Scientist: Which surface does this antibody Fv cover on its target, a TusA family sulfurtransferase from Micrococcales?

The target sequence is MSAETPAGTEPSATGERVLLDNRRIPCAVGLIKAARTIADLESGTVLEIWSRDRFAPMEIPIWAERDGHLATALGRRGRWPTGYYVFEVVKDALPG

The starting design is VH: QVQLQQSGAEVKKPGESLKISCKGSGYDFTRYFIGWVRQMPGKGLEWMGIIYPKISATRYSPSFQGQVTISADKSISTAYMQWSSLKASDTAMYYCARAIVEKNKKYYLFIGFGFDIWGQGTMVTVSS VL: DIQMTQSPSTLSASVGDRVTITCRASQSDENYIAWYQQKPGKAPKLLIYQASTLHSGVPSRFSGSESGTEFTLTISSLQPDDFATYYCQQNKAWVATFGQGTKLEIK

Structure prediction before any mutation:
Amino acid sequence: MSAETPAGTEPSATGERVLLDNRRIPCAVGLIKAARTIADLESGTVLEIWSRDRFAPMEIPIWAERDGHLATALGRRGRWPTGYYVFEVVKDALPG
Amino acid sequence: QVQLQQSGAEVKKPGESLKISCKGSGYDFTRYFIGWVRQMPGKGLEWMGIIYPKISATRYSPSFQGQVTISADKSISTAYMQWSSLKASDTAMYYCARAIVEKNKKYYLFIGFGFDIWGQGTMVTVSS
Amino acid sequence: DIQMTQSPSTLSASVGDRVTITCRASQSDENYIAWYQQKPGKAPKLLIYQASTLHSGVPSRFSGSESGTEFTLTISSLQPDDFATYYCQQNKAWVATFGQGTKLEIK
């Protein structure tokens, strides 16, 4: 189980980019936190999500589209077994 | 008829400011992104940046970050590109284009933009 | 950073020829590729998106394909209207890059 927020990685953006470190929680709980976090952000703000959950590549895009956000994968950081997925979700950026 | 109409050609001197426009008609302007593309005389296409006018979410090519400002006024279906201080090397044709968000087929993740409708271009000439 | 190479830079061909233009990407996964045609003094036109999907109104002699990091635009039987410059475009999500262009000239 990973400890706290990693030092030396991308810091949380003030105002324009916000980090959500979900590496220590399952995707279902992580999505609840993502939804609560993004609700308080201004449209166009970037939410960066870190996850180790193997279902994150499927669940994050589904949640983002349902709520009108635009999600993309930034790939993985680190090596197995401590590696994690990185996603970028832009609030209210889903066209339509 | 879906159209992007750009403002007319500009002749400027180095150091002057400039704002050019791109007006969409025939479609819901707030449902699509607008990209900007530069073409220097005799050269290829260069992507400069993109905006979603509904929320003014903007991204710039690393090569153009800090060099131009992209903006939009959704109430008049218009996107803009603006220079605070033009250089002779800014001499080029500038296109706006409607961008369609594309998603992969596996998980429907956002992967890029297709530019399906293009403006006619705005020629900008910067010389002493 | 997206790195790609479009080739050839110039291609001479005759009406009726089959021609192929290539873009190579530096990475093999989740590449978005589009192809555009541009005639002198005109804005580009979208031909192909998502590597192989033909844009509405584009003649069926145009096709696109991919194999690994290689992406191709093919014109099966060249027509007079097809002499133009062609560009590929690759994205990594928010960042787009155009290829250098291929000028298709009459032989």

Colleague: It covers a stretch of strands, a neighboring helix and the C-terminal tail. Every structure and binding outcome here is predicted, not measured. Numbering runs sequentially along each chain.

Scientist: What do heavy-chain Y107N and L109F do together?

Colleague: Tyr107 starts against target Pro57 and Met58, and Leu109 against target Pro61, Ala71, Thr72 and Ala73. The candidate ranks higher and becomes the working design. Asn107 only grazes target Pro61, while Phe109 keeps leucine's partners and adds target Pro57 and Phe87. The ring probably fills this nonpolar patch better, though neither swap is tested alone.

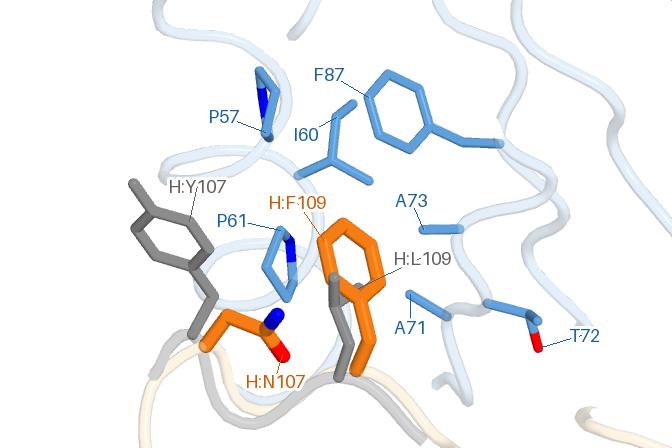
Heavy-chain Y107N and L109F near target Pro57, Pro61 and Phe87, with old side chains gray, new ones orange and target residues blue. Only one of the repeated predictions is pictured each time, with dashes for its possible hydrogen bonds; the text counts only contacts that most of the models share.

Scientist: And heavy-chain R59Y?

Colleague: Arg59 forms a salt bridge with target Glu88, touches target Ala13 and lies near the like-charged target Arg17. Predicted binding is sharply reduced. No reliable pose emerges, but losing the charge pairing is a plausible cause.

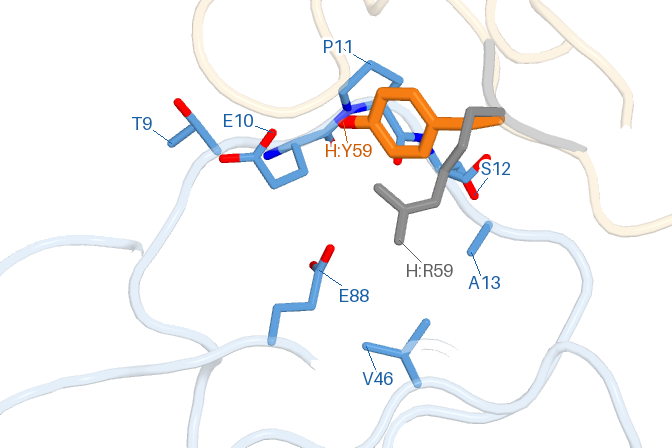
Heavy-chain R59Y overlaid on the earlier pose, near target Ala13 and Glu88.

Scientist: What about heavy-chain R31Y?

Colleague: Arg31 rests on the target's terminal Gly96 and hydrogen-bonds to its backbone. Predicted binding is essentially unchanged, so arginine stays. Tyr31 still touches Gly96, bonding backbone to backbone, and heavy-chain Tyr52 gains a hydrogen bond to the backbone of target Leu94. Side-chain identity seems to matter little here.

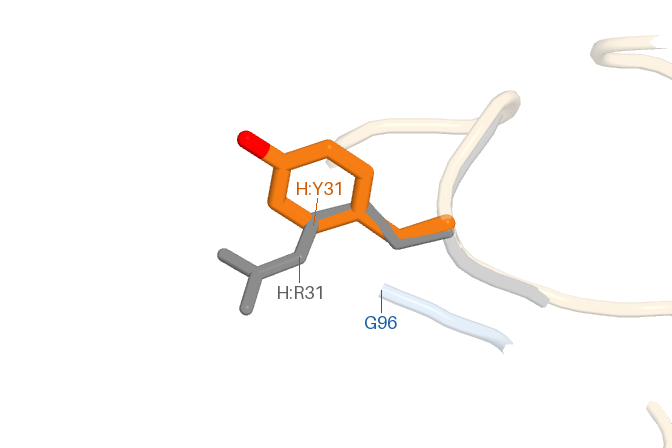
Heavy-chain R31Y beside target Gly96.

Scientist: How does heavy-chain R59L fare?

Colleague: It replaces the arginine paired with target Glu88, and the candidate is far inferior by the score. The antibody binds in a different modelled pose, with Leu59 on target Phe55. The salt bridge may help set the original orientation.

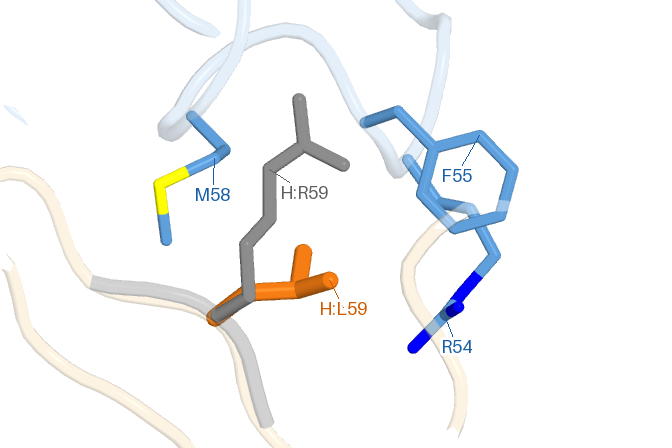
Heavy-chain R59L near target Phe55, with the old binder overlaid on the new pose.

Scientist: Suppose heavy-chain R59N comes with light-chain V95S?

Colleague: Arg59 has its bridge to target Glu88, and Val95 leans on target Pro11. This candidate ranks much lower and has no dependable pose. Neutral asparagine cannot replace the charge, and serine offers less nonpolar surface, so either could contribute.

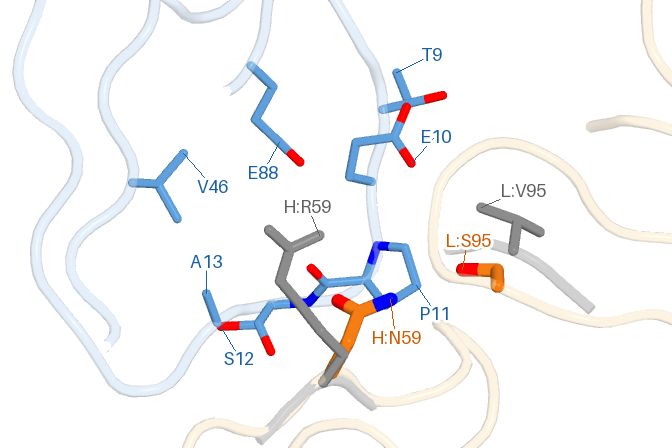
Heavy-chain R59N and light-chain V95S overlaid on the earlier pose, near target Pro11 and Glu88.

Scientist: What happens with heavy-chain A57N and F110L?

Colleague: Ala57 just brushes target Thr14 and Gly44. Phe110 lies against target Leu70 and shares a backbone hydrogen bond with target Ala71. The pair is expected to hurt badly. The antibody's placement becomes uncertain, so contacts cannot show which swap is responsible.

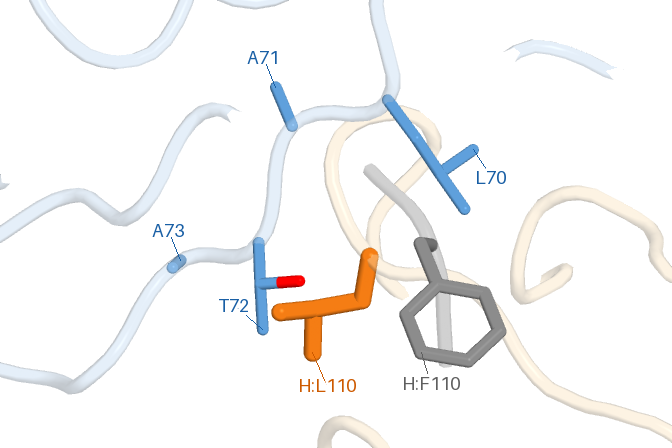
Heavy-chain F110L overlaid on the earlier pose, near target Leu70 and Ala71.

Scientist: And heavy-chain R59F with F110R?

Colleague: These replace the partners of target Glu88 and Leu70, respectively, and are predicted to impair binding severely. In a different pose, Phe59 meets target Phe55 and Met58, while Arg110 finds no lasting contact. Removing a salt bridge while putting charge beside a leucine probably undermines the original fit.

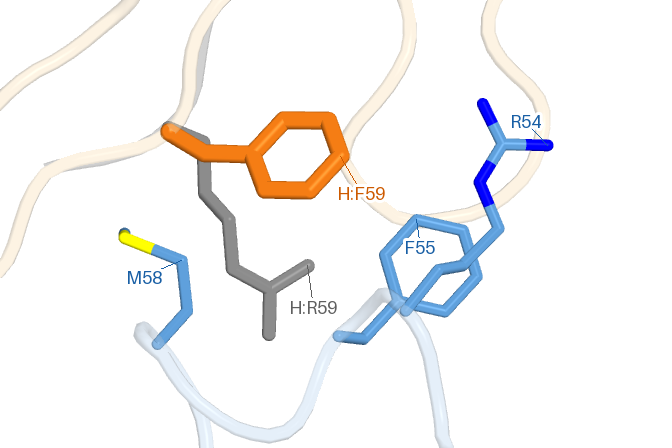
Heavy-chain R59F near target Phe55 and Met58, with the old binder overlaid on the new pose.

Scientist: What does heavy-chain F33Y do?

Colleague: Phe33 sits against target Pro95. Predicted binding is greatly improved, and the swap joins the working design. Tyr33 keeps the proline contact and adds a hydrogen bond to the backbone of target Ala93. Heavy-chain Arg31 also gains a backbone bond with target Gly96, and heavy-chain Arg59 is no longer close to target Arg17. The added hydroxyl likely secures the tail without sacrificing ring packing.

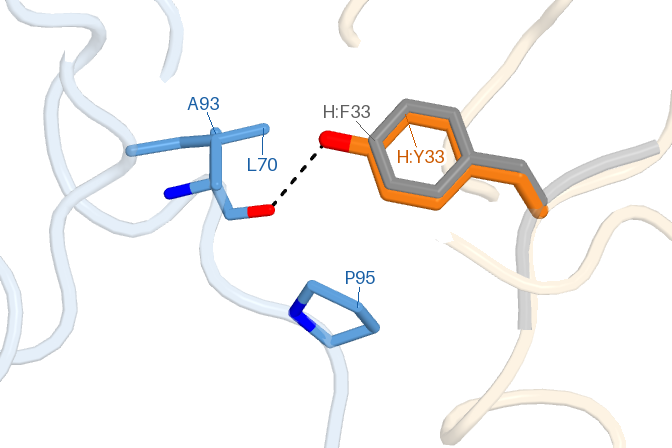
Heavy-chain F33Y with target Leu70, Ala93 and Pro95.

Scientist: How about heavy-chain Y108D and F110Q?

Colleague: Tyr108 covers target Pro61 and Ile62, while Phe110 engages target Leu70 and Ala71. The candidate ranks far lower. The pose shifts, Asp108 has no stable partner, and Gln110 merely skims target Ala73. Other contacts rearrange, with heavy-chain Ile111 reaching target Leu70. Polar side chains seem poorly suited to this hydrophobic stretch.

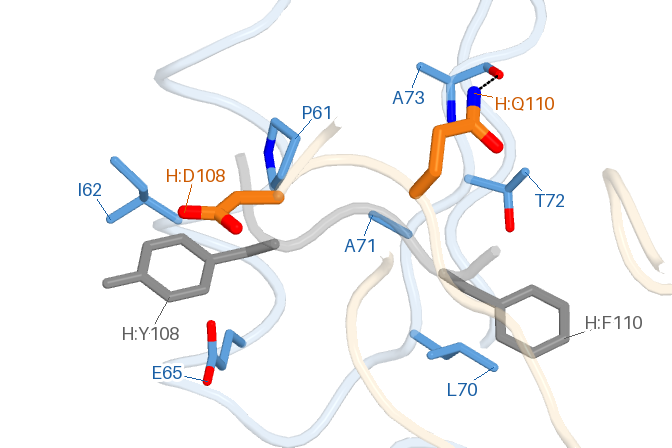
Heavy-chain Y108D and F110Q near target Pro61, Ile62, Leu70 and Ala73.

Scientist: And heavy-chain Y33E with I55F?

Colleague: Tyr33 holds target Ala93 and Pro95, and Ile55 touches target Ser43, Asp92 and Ala93. Predicted binding is greatly reduced, with no trustworthy pose. Glutamate gives up the ring against proline, and phenylalanine may crowd the target's loops, but their effects cannot be separated.

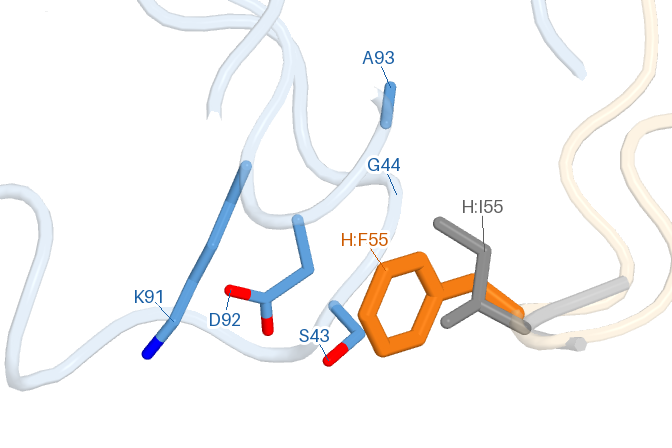
Heavy-chain I55F overlaid on the earlier pose, near target Ser43, Asp92 and Ala93.

Scientist: What about heavy-chain F110Y alone?

Colleague: Phe110 has its ring on target Leu70 and its backbone bonded to target Ala71. The swap is expected to hurt substantially. Tyr110 makes only glancing contact with target Leu70, Ala71 and Thr72, and the bond is absent. Perhaps a hydroxyl is costly to accommodate in this nonpolar spot.

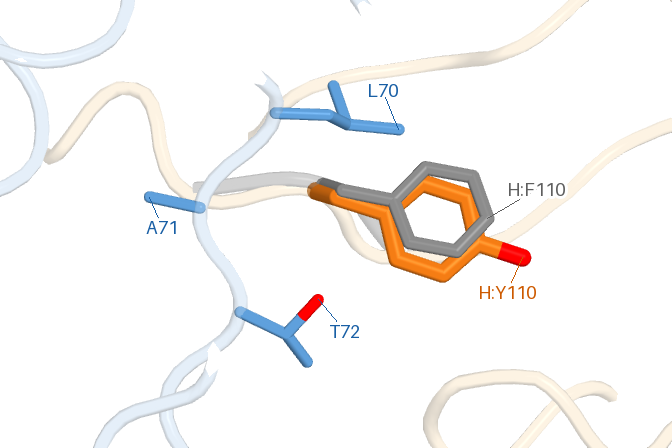
Heavy-chain F110Y beside target Leu70, Ala71 and Thr72.

Scientist: How does heavy-chain A57L compare?

Colleague: Ala57 now scarcely reaches target Gly44. The candidate is superior by the score and becomes the working design. Leu57 settles against target Gly44 and Val90, although heavy-chain Ile55 loses target Ala93 and heavy-chain Thr58 loses target Thr14. Filling the space beside valine apparently outweighs those losses.

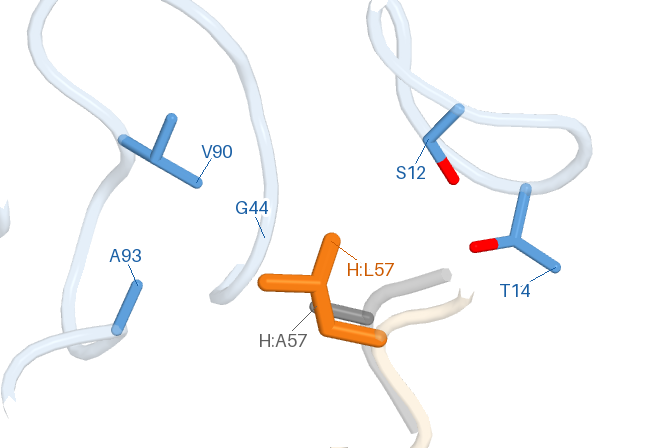
Heavy-chain A57L near target Thr14, Gly44 and Val90.

Scientist: And heavy-chain R31L?

Colleague: Arg31 touches target Gly96 and hydrogen-bonds with it. The candidate ranks about level and is not carried forward. Leu31 keeps the touch without the bonds, suggesting they add little at this chain end.

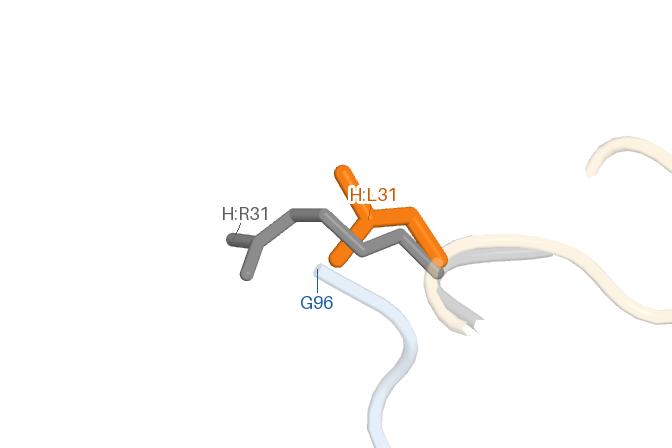
Heavy-chain R31L beside target Gly96.

Scientist: What comes of heavy-chain V101I?

Colleague: Val101 contacts target Leu70 and Pro95. Predicted binding is about the same, so valine remains. Ile101 meets the same residues, and its extra carbon seems to find nothing new.

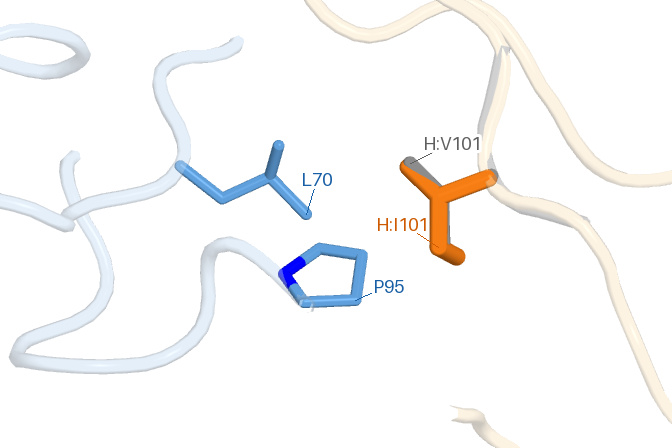
Heavy-chain V101I with target Leu70 and Pro95.

Scientist: What about heavy-chain Y52R together with F110Y?

Colleague: Tyr52 lies on target Ala93 and Pro95, and Phe110 engages target Leu70 and Ala71. The pair is predicted to impair binding strongly. Arg52 keeps Ala93, loses Pro95 and bonds to the backbone of target Leu94. Tyr110 retains both Leu70 and the backbone bond this time, and also touches Leu94, while heavy-chain Val101 loses Leu70. These contacts do not readily explain the drop, though F110Y alone also ranks far lower.

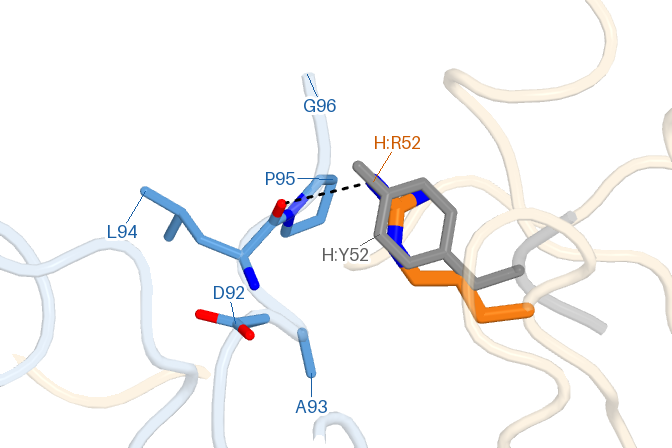
Heavy-chain Y52R near target Ala93, Leu94 and Pro95.

Scientist: Which design ranks highest overall?

Colleague: The one carrying heavy-chain F33Y, A57L, Y107N and L109F, which ranks far above the start and has a confidently predicted interface.

Its sequence is VH: QVQLQQSGAEVKKPGESLKISCKGSGYDFTRYYIGWVRQMPGKGLEWMGIIYPKISLTRYSPSFQGQVTISADKSISTAYMQWSSLKASDTAMYYCARAIVEKNKKNYFFIGFGFDIWGQGTMVTVSS VL: DIQMTQSPSTLSASVGDRVTITCRASQSDENYIAWYQQKPGKAPKLLIYQASTLHSGVPSRFSGSESGTEFTLTISSLQPDDFATYYCQQNKAWVATFGQGTKLEIK

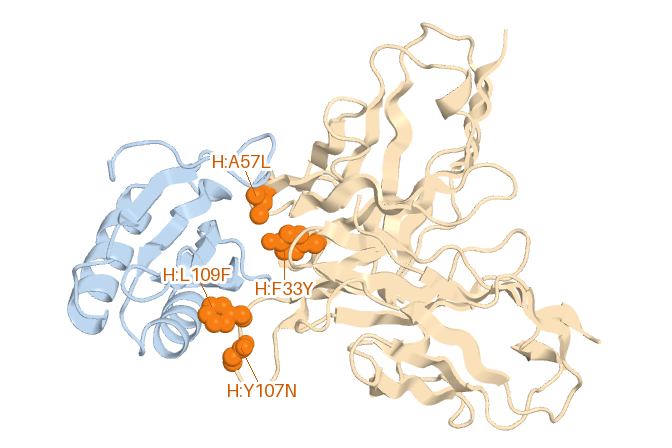
The final complex, with the target pale blue, the binder pale orange and side chains that differ from the start as orange spheres.

Scientist: So what does this target want from a binder?

Colleague: The predictions favor nonpolar packing supported by hydrogen bonds to the target's backbone. On the heavy chain, that means Tyr33 against target Ala93 and Pro95, Leu57 beside target Val90, and Phe110 on target Leu70. Phe109 between the target's helix and strands is also favored, at least alongside Asn107. Heavy-chain positions 31 and 101 tolerate the swaps tried without gaining from them.

The predictions also favor keeping heavy-chain Arg59, since every candidate replacing it ranks far lower, although its salt bridge is not among the final design's contacts. They argue against replacing Phe110, even with tyrosine, and, from paired swaps only, against acidic side chains at heavy-chain positions 33 and 108.